The starting design was a 115-residue nanobody (VHH), set against a mostly helical patch of a DUF1893 domain-containing protein from a Spirochaetales bacterium. All structures and binding outcomes here were computed, and none was measured.

Target sequence: MNRTTLPSWLIQRSLPKGISLQVLDNDQHILFESTGKWLHPLLELERYVITHPLDTKTLFLHDRVTGRAAAALTVLLGFSCVKSKVLSKSAELLFTRYSVAYAFDEMVDRIDCMTEQLIDDSMTLETIRRMIENRITTKC

Starting nanobody, numbered sequentially rather than by an antibody scheme: EVQLVESGGGLVQAGESLRLSCAASGSVSSLYLMGWYRQPPGKQREGVAAIVLGEEPQYAESVKGRFAISKANAKNTVYLQMNSLRPEDTAVYYCKVMGPLGQYWGQGTQVTVSS

Here is the predicted structure of the unmutated complex.
């Protein structure tokens, strides 16, 4: 797979109404989806991957809103190809750092939520993941 | 660039115990998940137990109370203690790790439980 390019079908794709996250294969079969808010879809996916082997390196993640916390989880889950409807600049920096191929419909400077205000660009993936766990009951 | 080697499999009788180990080497910093999966004969690979960074160990319902996962951080090694083994536990057991460089699988170790 060419990790510097995304397939056109993903770049041009829109999430179905009411769906916040989907995982797709090369044939565009939906292997996982969620209607959850904030980081909950990625945390649900984490639980799913623990009990169901998914080769996330070869799969495609389509997320509605990707801030730096979501980008950290996406990298930790092993995705290398991602489409976001809304992507923050700090999330883009993280994807670039970890060589994740990405596309987006809209770029924003920062996702407006309390968890994103606590994350700075110097934090490791491990530190971000632990902070997410400590704040899992907090709305974004 | 992570290598995983499983060991500790074998043939045992129902009710006996086995301890599997999985040693990780290579680029092993920042491992996020370390876990055990199994593939029973003629079936798809399924999750057994996992340790996720910052969380308590997690188990498949079929092994709760019988299996215990643990980690020796200094050795980058994860263990699966399997007690009260049943013929249904017969499978190739695979170690899996996950981190920023992706997901990695071991070669597998056979566990066979005879009645």

The binder's L33 (CDR1), V52 (CDR2) and Y37 (framework) gathered around target I50, with Y37 also hydrogen-bonding to the target backbone. Binder Y32 hydrogen-bonded to target E46, and binder E55 formed a salt bridge with target R129. In CDR3, M98 lay against target V49 and L77, P100 met target V75 and Y98, and Q103 hydrogen-bonded to target L54 and T56.

## Round 1: L33Y and Q58E

With L33Y and Q58E introduced, the predicted complex was weaker than the starting one. Binder L33 had rested on target I50, which Q58 in CDR2 only grazed. The variant could not be placed reliably, so neither change could be singled out, and both were dropped.

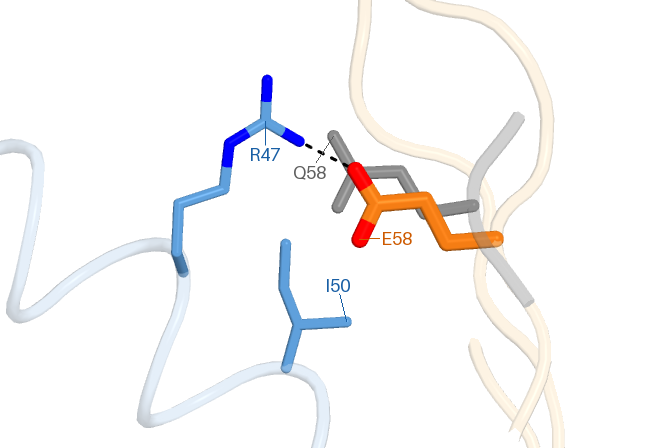
Q58E near target R47 and I50, with the old side chain gray, the new one orange and target residues blue. These views use one predicted model apiece and draw its polar contacts as dashes; the text counts only contacts that most of the models share.

## Round 2: M98K

M98K against the best design so far gave the predicted advantage to the existing design. The methionine had nestled against target V49 and L77. The lysine variant had no dependable docking position, perhaps because a charge is costly among hydrophobic side chains.

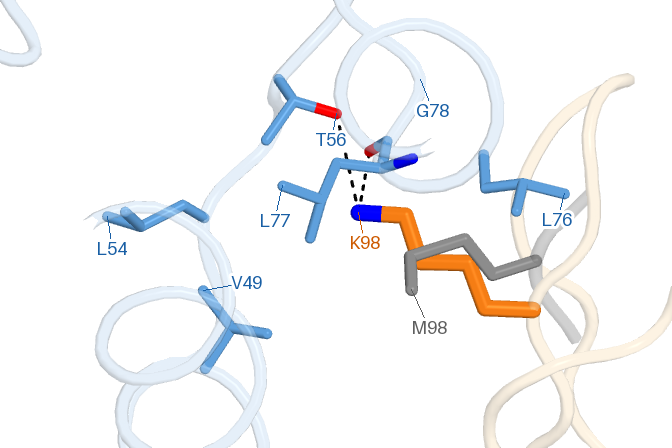
M98K with target V49, L76 and L77.

## Round 3: Q58Y

Q58Y came out better in the prediction and was kept. Where glutamine had just brushed target I50, tyrosine lay against both I50 and T51. Its broad ring probably covered more of this exposed helix surface.

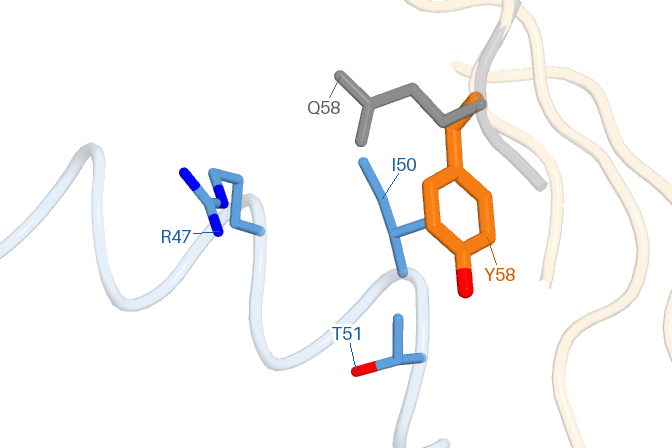
Q58Y with target R47, I50 and T51.

## Round 4: G99L

After G99L, the binder was expected to hold on more tightly, and the change was carried forward. The CDR3 glycine had skimmed target V75, L76 and G78, yet leucine made no lasting contact.

The gains lay elsewhere: binder G47 formed a backbone hydrogen bond with target T51, and binder L101 reached target Y98. Binder E55 also left the like-charged target E133. Leucine may have acted indirectly by reshaping the loop.

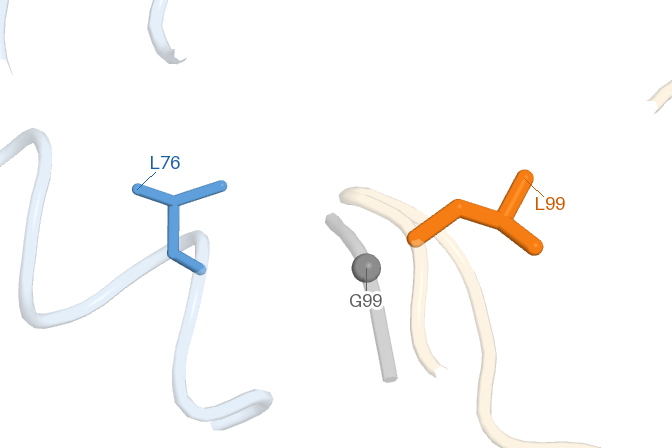
G99L with target L76.

## Round 5: L101M

L101M seemed to leave predicted affinity intact and was not kept. The CDR3 leucine had leaned on target Y98, while methionine found no consistent partner. That leucine contact apparently contributed little in this design.

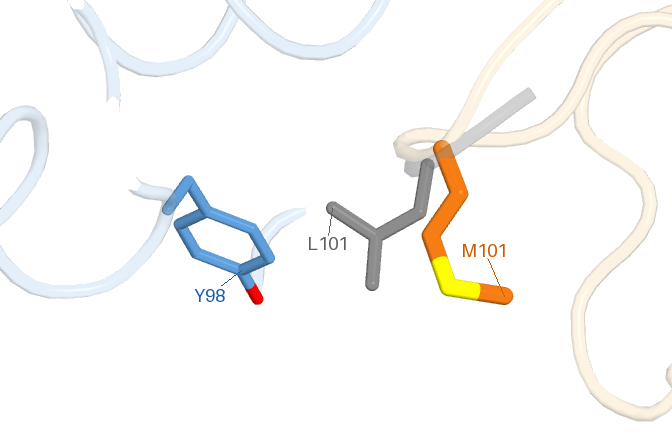
L101M with target Y98.

## Round 6: Q103T

What Q103T did, basically, was reduce predicted binding. Glutamine had hydrogen-bonded to target T56, and threonine, likely too short to reach, made no stable contact. A new contact between binder V52 and target I50 did not compensate, so Q103 stayed.

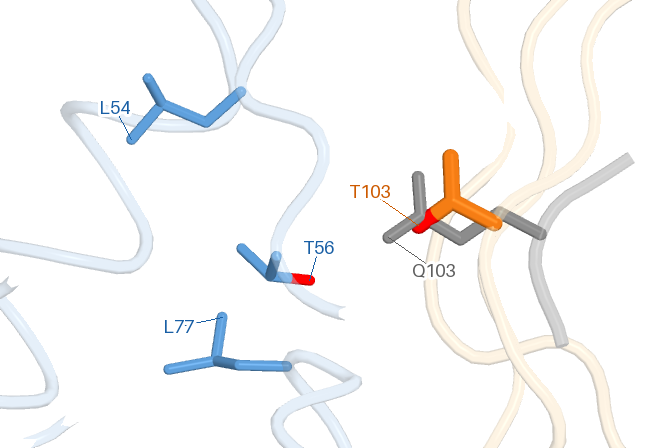
Q103T with target L54, T56 and L77.

## Round 7: Y58R

When Y58R was introduced, the modelled complex was far weaker. Arginine still touched target I50, but it lost T51 and brought a positive charge near target R129. Binder L53 also lost R129, while binder E55 gained a salt bridge to it but came near the like-charged target E46. Repulsion and loss of the ring probably both hurt, and Y58 remained.

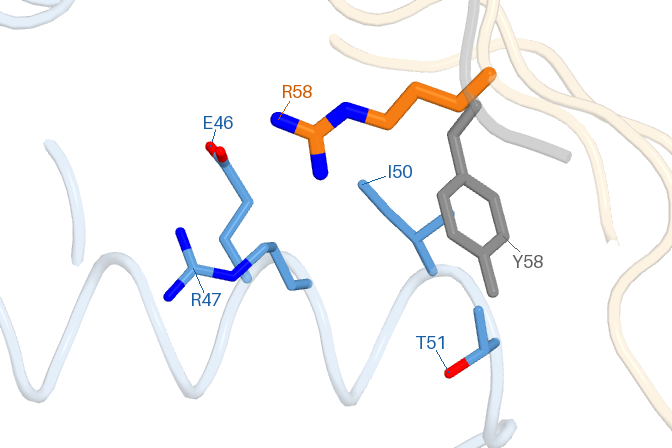
Y58R with target E46, R47, I50 and T51.

## Round 8: P100W

P100W versus the best design so far went, in the prediction, to the design with proline. Both side chains met target Y98 and L125, so the contacts did not explain the drop. Proline's constrained backbone may have helped hold CDR3 in shape.

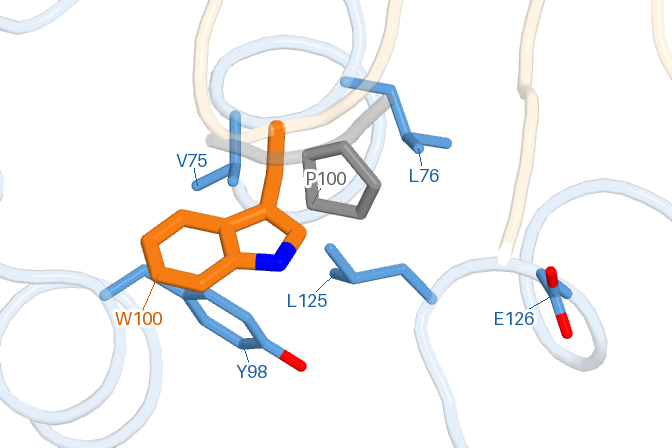
P100W with target Y98, L125 and nearby residues.

## Round 9: L53N and L101M

Together, L53N and L101M were computed to be worse, and both were discarded. L53 in CDR2 had lain along target E126 and R129, with a backbone hydrogen bond to R130. Asparagine offered only a hydrogen bond to E126.

Binder M101, meanwhile, spread over target V75, S80, Y98 and V100. Since L101M alone had been neutral on the same design, L53N was the likelier cause, perhaps because leucine better covered the carbon stems of those charged residues.

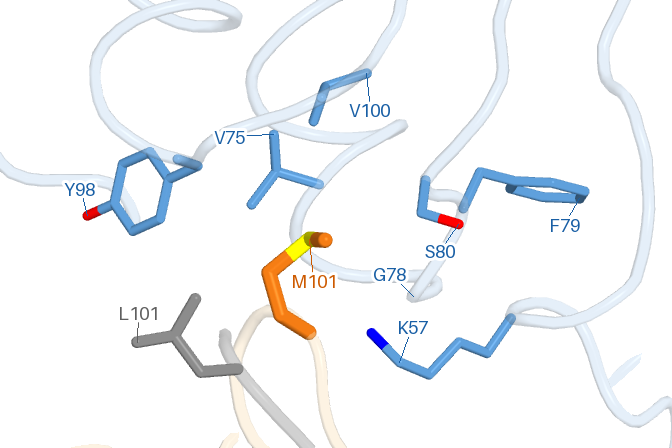
L101M with target V75, S80, Y98 and V100.

## Round 10: E55P

After E55P, the binder was predicted to hold on more loosely, so glutamate stayed. By now this CDR2 residue had been forming a salt bridge with target R130, which proline could not replace. Binder L33 and V52 gained contact with target E46, but binder L53 lost target E126 and binder G47 lost its bond to target T51, suggesting a wider shift.

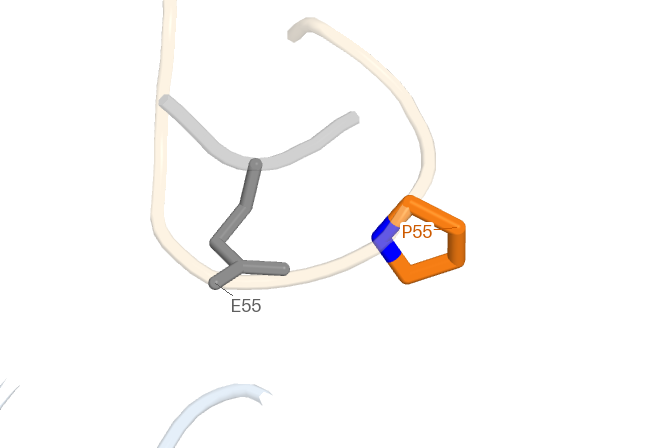
E55P, with the old binder laid onto the new pose and no target residue close enough to draw.

## Round 11: V52I and P57K

V52I with P57K seemed to enhance predicted affinity, and both CDR2 changes were kept. Valine had only glanced off target E46, I50 and R129, whereas the larger isoleucine settled against E46. Position 57 had no regular target contact before or after, but neighboring E56 gained a salt bridge with target R129. Better filling or a rearranged loop could explain the gain, as neither change was tested alone.

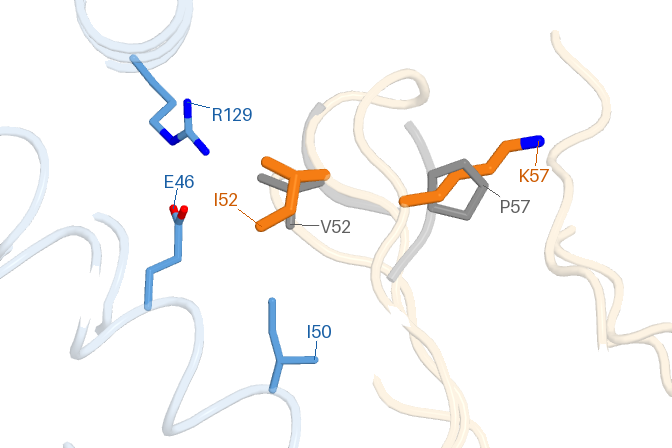
V52I and P57K with target E46, I50 and R129.

## Round 12: E56Q

E56Q basically left predicted binding as it was and was not adopted. Glutamate had paired with target R129 while sitting near the acidic E46 and E133. Glutamine still touched E133 but gave up both attraction and repulsion, which may have roughly cancelled.

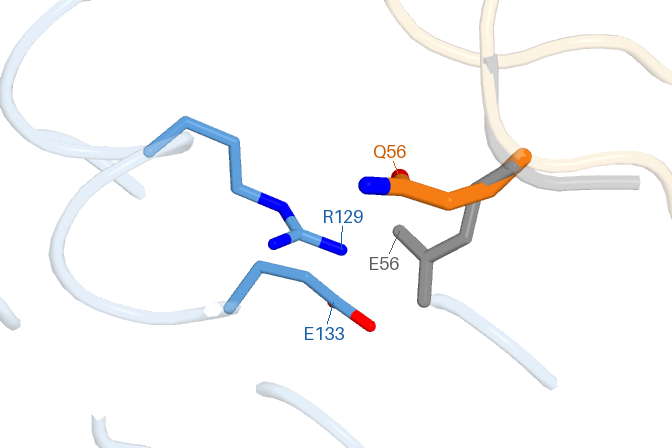
E56Q with target R129 and E133.

## Round 13: I52G and P100V

With I52G and P100V in place, the predicted complex was much weaker, and neither was retained. Binder I52 had rested on target E46, and binder P100 on target L125. No trustworthy arrangement emerged for the variant. Removing a side chain in CDR2 and loosening CDR3 could each have contributed.

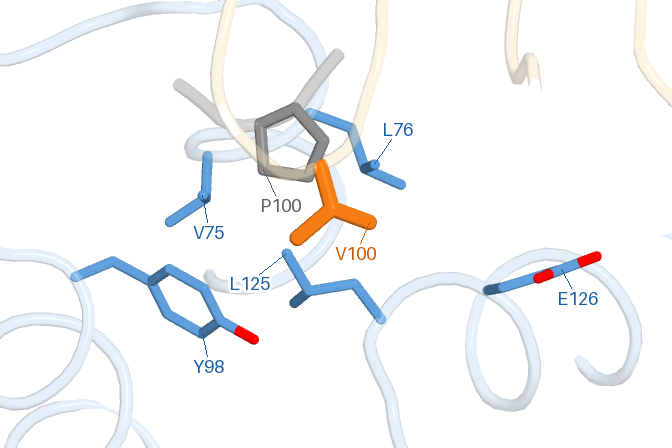
P100V with target Y98, L125 and nearby residues.

## Round 14: Y32H and L33T

Set against Y32H and L33T, the best design so far had a large predicted advantage. Binder Y32 had hydrogen-bonded to target E46 and touched L76, while binder L33 covered target I50. The variant's position on the target was uncertain. Smaller, more polar residues may have undermined this CDR1 foothold, though their effects could not be separated.

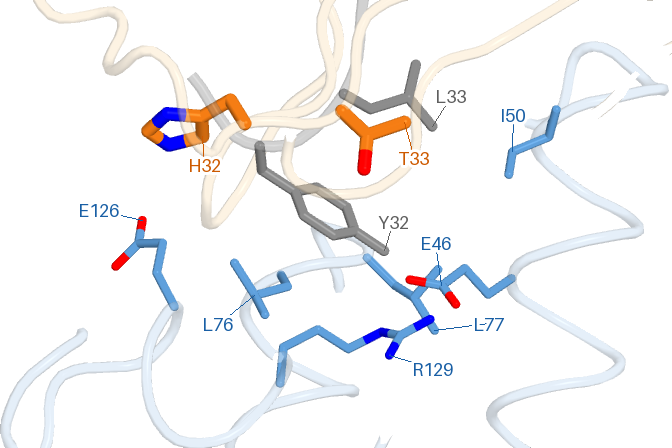
Y32H and L33T with target E46, I50 and L76.

## Round 15: P100L

P100L was worse in the prediction and was dropped. Leucine kept proline's contact with target L125 and even added Y98. As with tryptophan, reaching both was not enough, which again pointed to loop shape as a possible explanation.

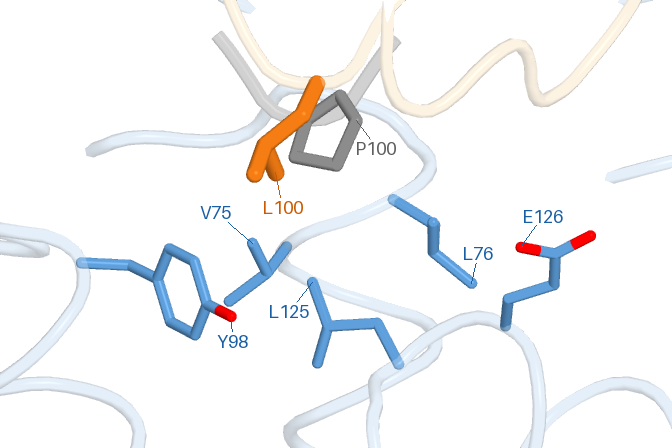
P100L with target Y98, L125 and nearby residues.

## Round 16: L33G

After L33G, the expected grip was looser, so leucine stayed. Glycine lost the contact with target I50, and binder M98 came away from target L77. New contacts from binder R45 to target P53, and from the backbone of binder L101 to target V75, did not offset this. Tested alone, the change suggested that leucine's cover over I50 mattered.

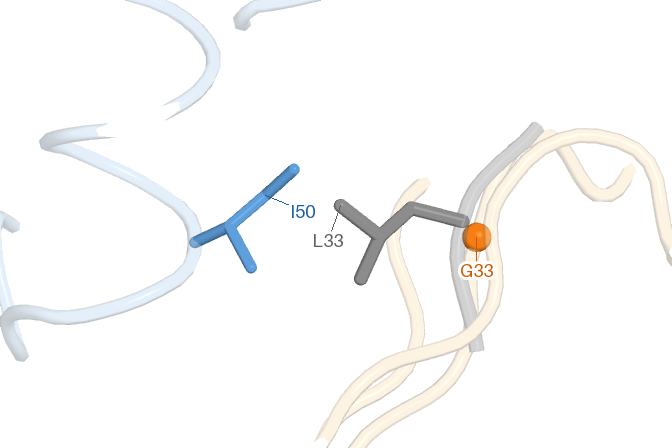
L33G with target I50.

## Round 17: L101M and G102E

L101M with G102E seemed to enhance predicted affinity greatly, and both were kept. Binder L101 had hardly reached target Y98. Methionine lay across target V75, G78, S80, Y98 and V100, with a backbone hydrogen bond to V75, and binder R45 regained target P53.

Position 102 had no persistent contact as either glycine or glutamate. Because L101M alone had been neutral earlier, it could not take sole credit. E102, or the intervening CDR2 changes, may have helped the flexible methionine settle.

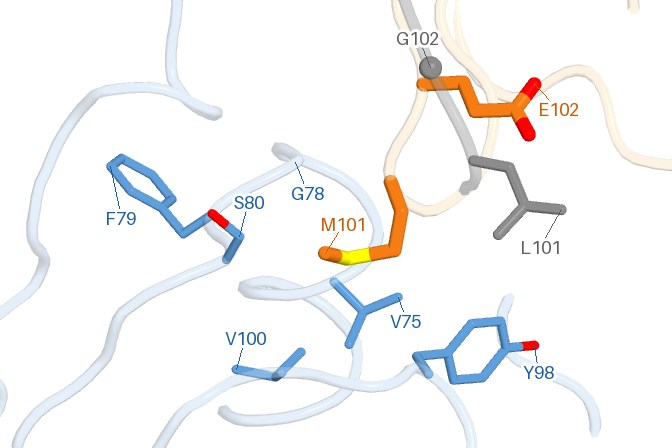
L101M and G102E with target V75, G78, S80, Y98 and V100.

## What the predictions favored

The best design overall came from round 17 and carried V52I, P57K, Q58Y, G99L, L101M and G102E. Its modelled interface was confident, and it was predicted to bind far better than the start.

Final sequence: EVQLVESGGGLVQAGESLRLSCAASGSVSSLYLMGWYRQPPGKQREGVAAIILGEEKYYAESVKGRFAISKANAKNTVYLQMNSLRPEDTAVYYCKVMLPMEQYWGQGTQVTVSS

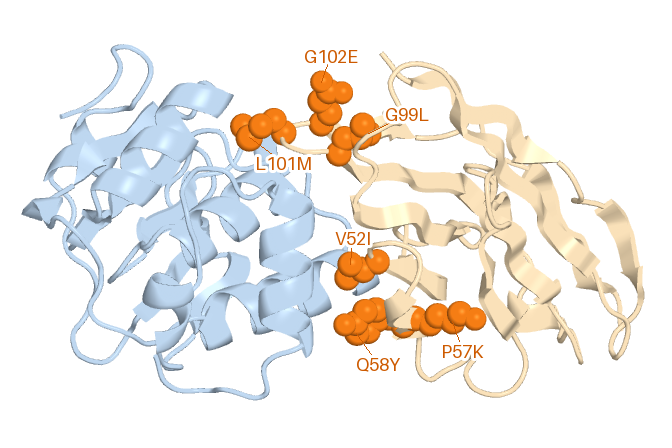
The final complex, with the target pale blue, the binder pale orange and side chains that differ from the start as orange spheres.

The predictions favored hydrophobic cover around target I50, supplied by binder L33 and an aromatic Y58. Framework Y37, R45 and W105 met neighboring target P53, though these were never varied. Binder Y32 and I52 flanked target E46, but were changed only in pairs.

Along the target's charged helix, the predictions favored leucine at binder 53 and glutamate at 55 for R130, while 56 accepted glutamate or glutamine. In CDR3 they favored methionine at 98 against target L77, proline at 100 and a glutamine at 103 long enough to reach target T56. Leucine at 99 helped without a lasting contact, and methionine at 101 was part of a gain only alongside E102.

The changes to avoid, by these predictions, were positive charge at binder 58 or 98, shorter side chains at 33 or 103, proline at 55, and bulkier replacements for P100, even when they added a contact.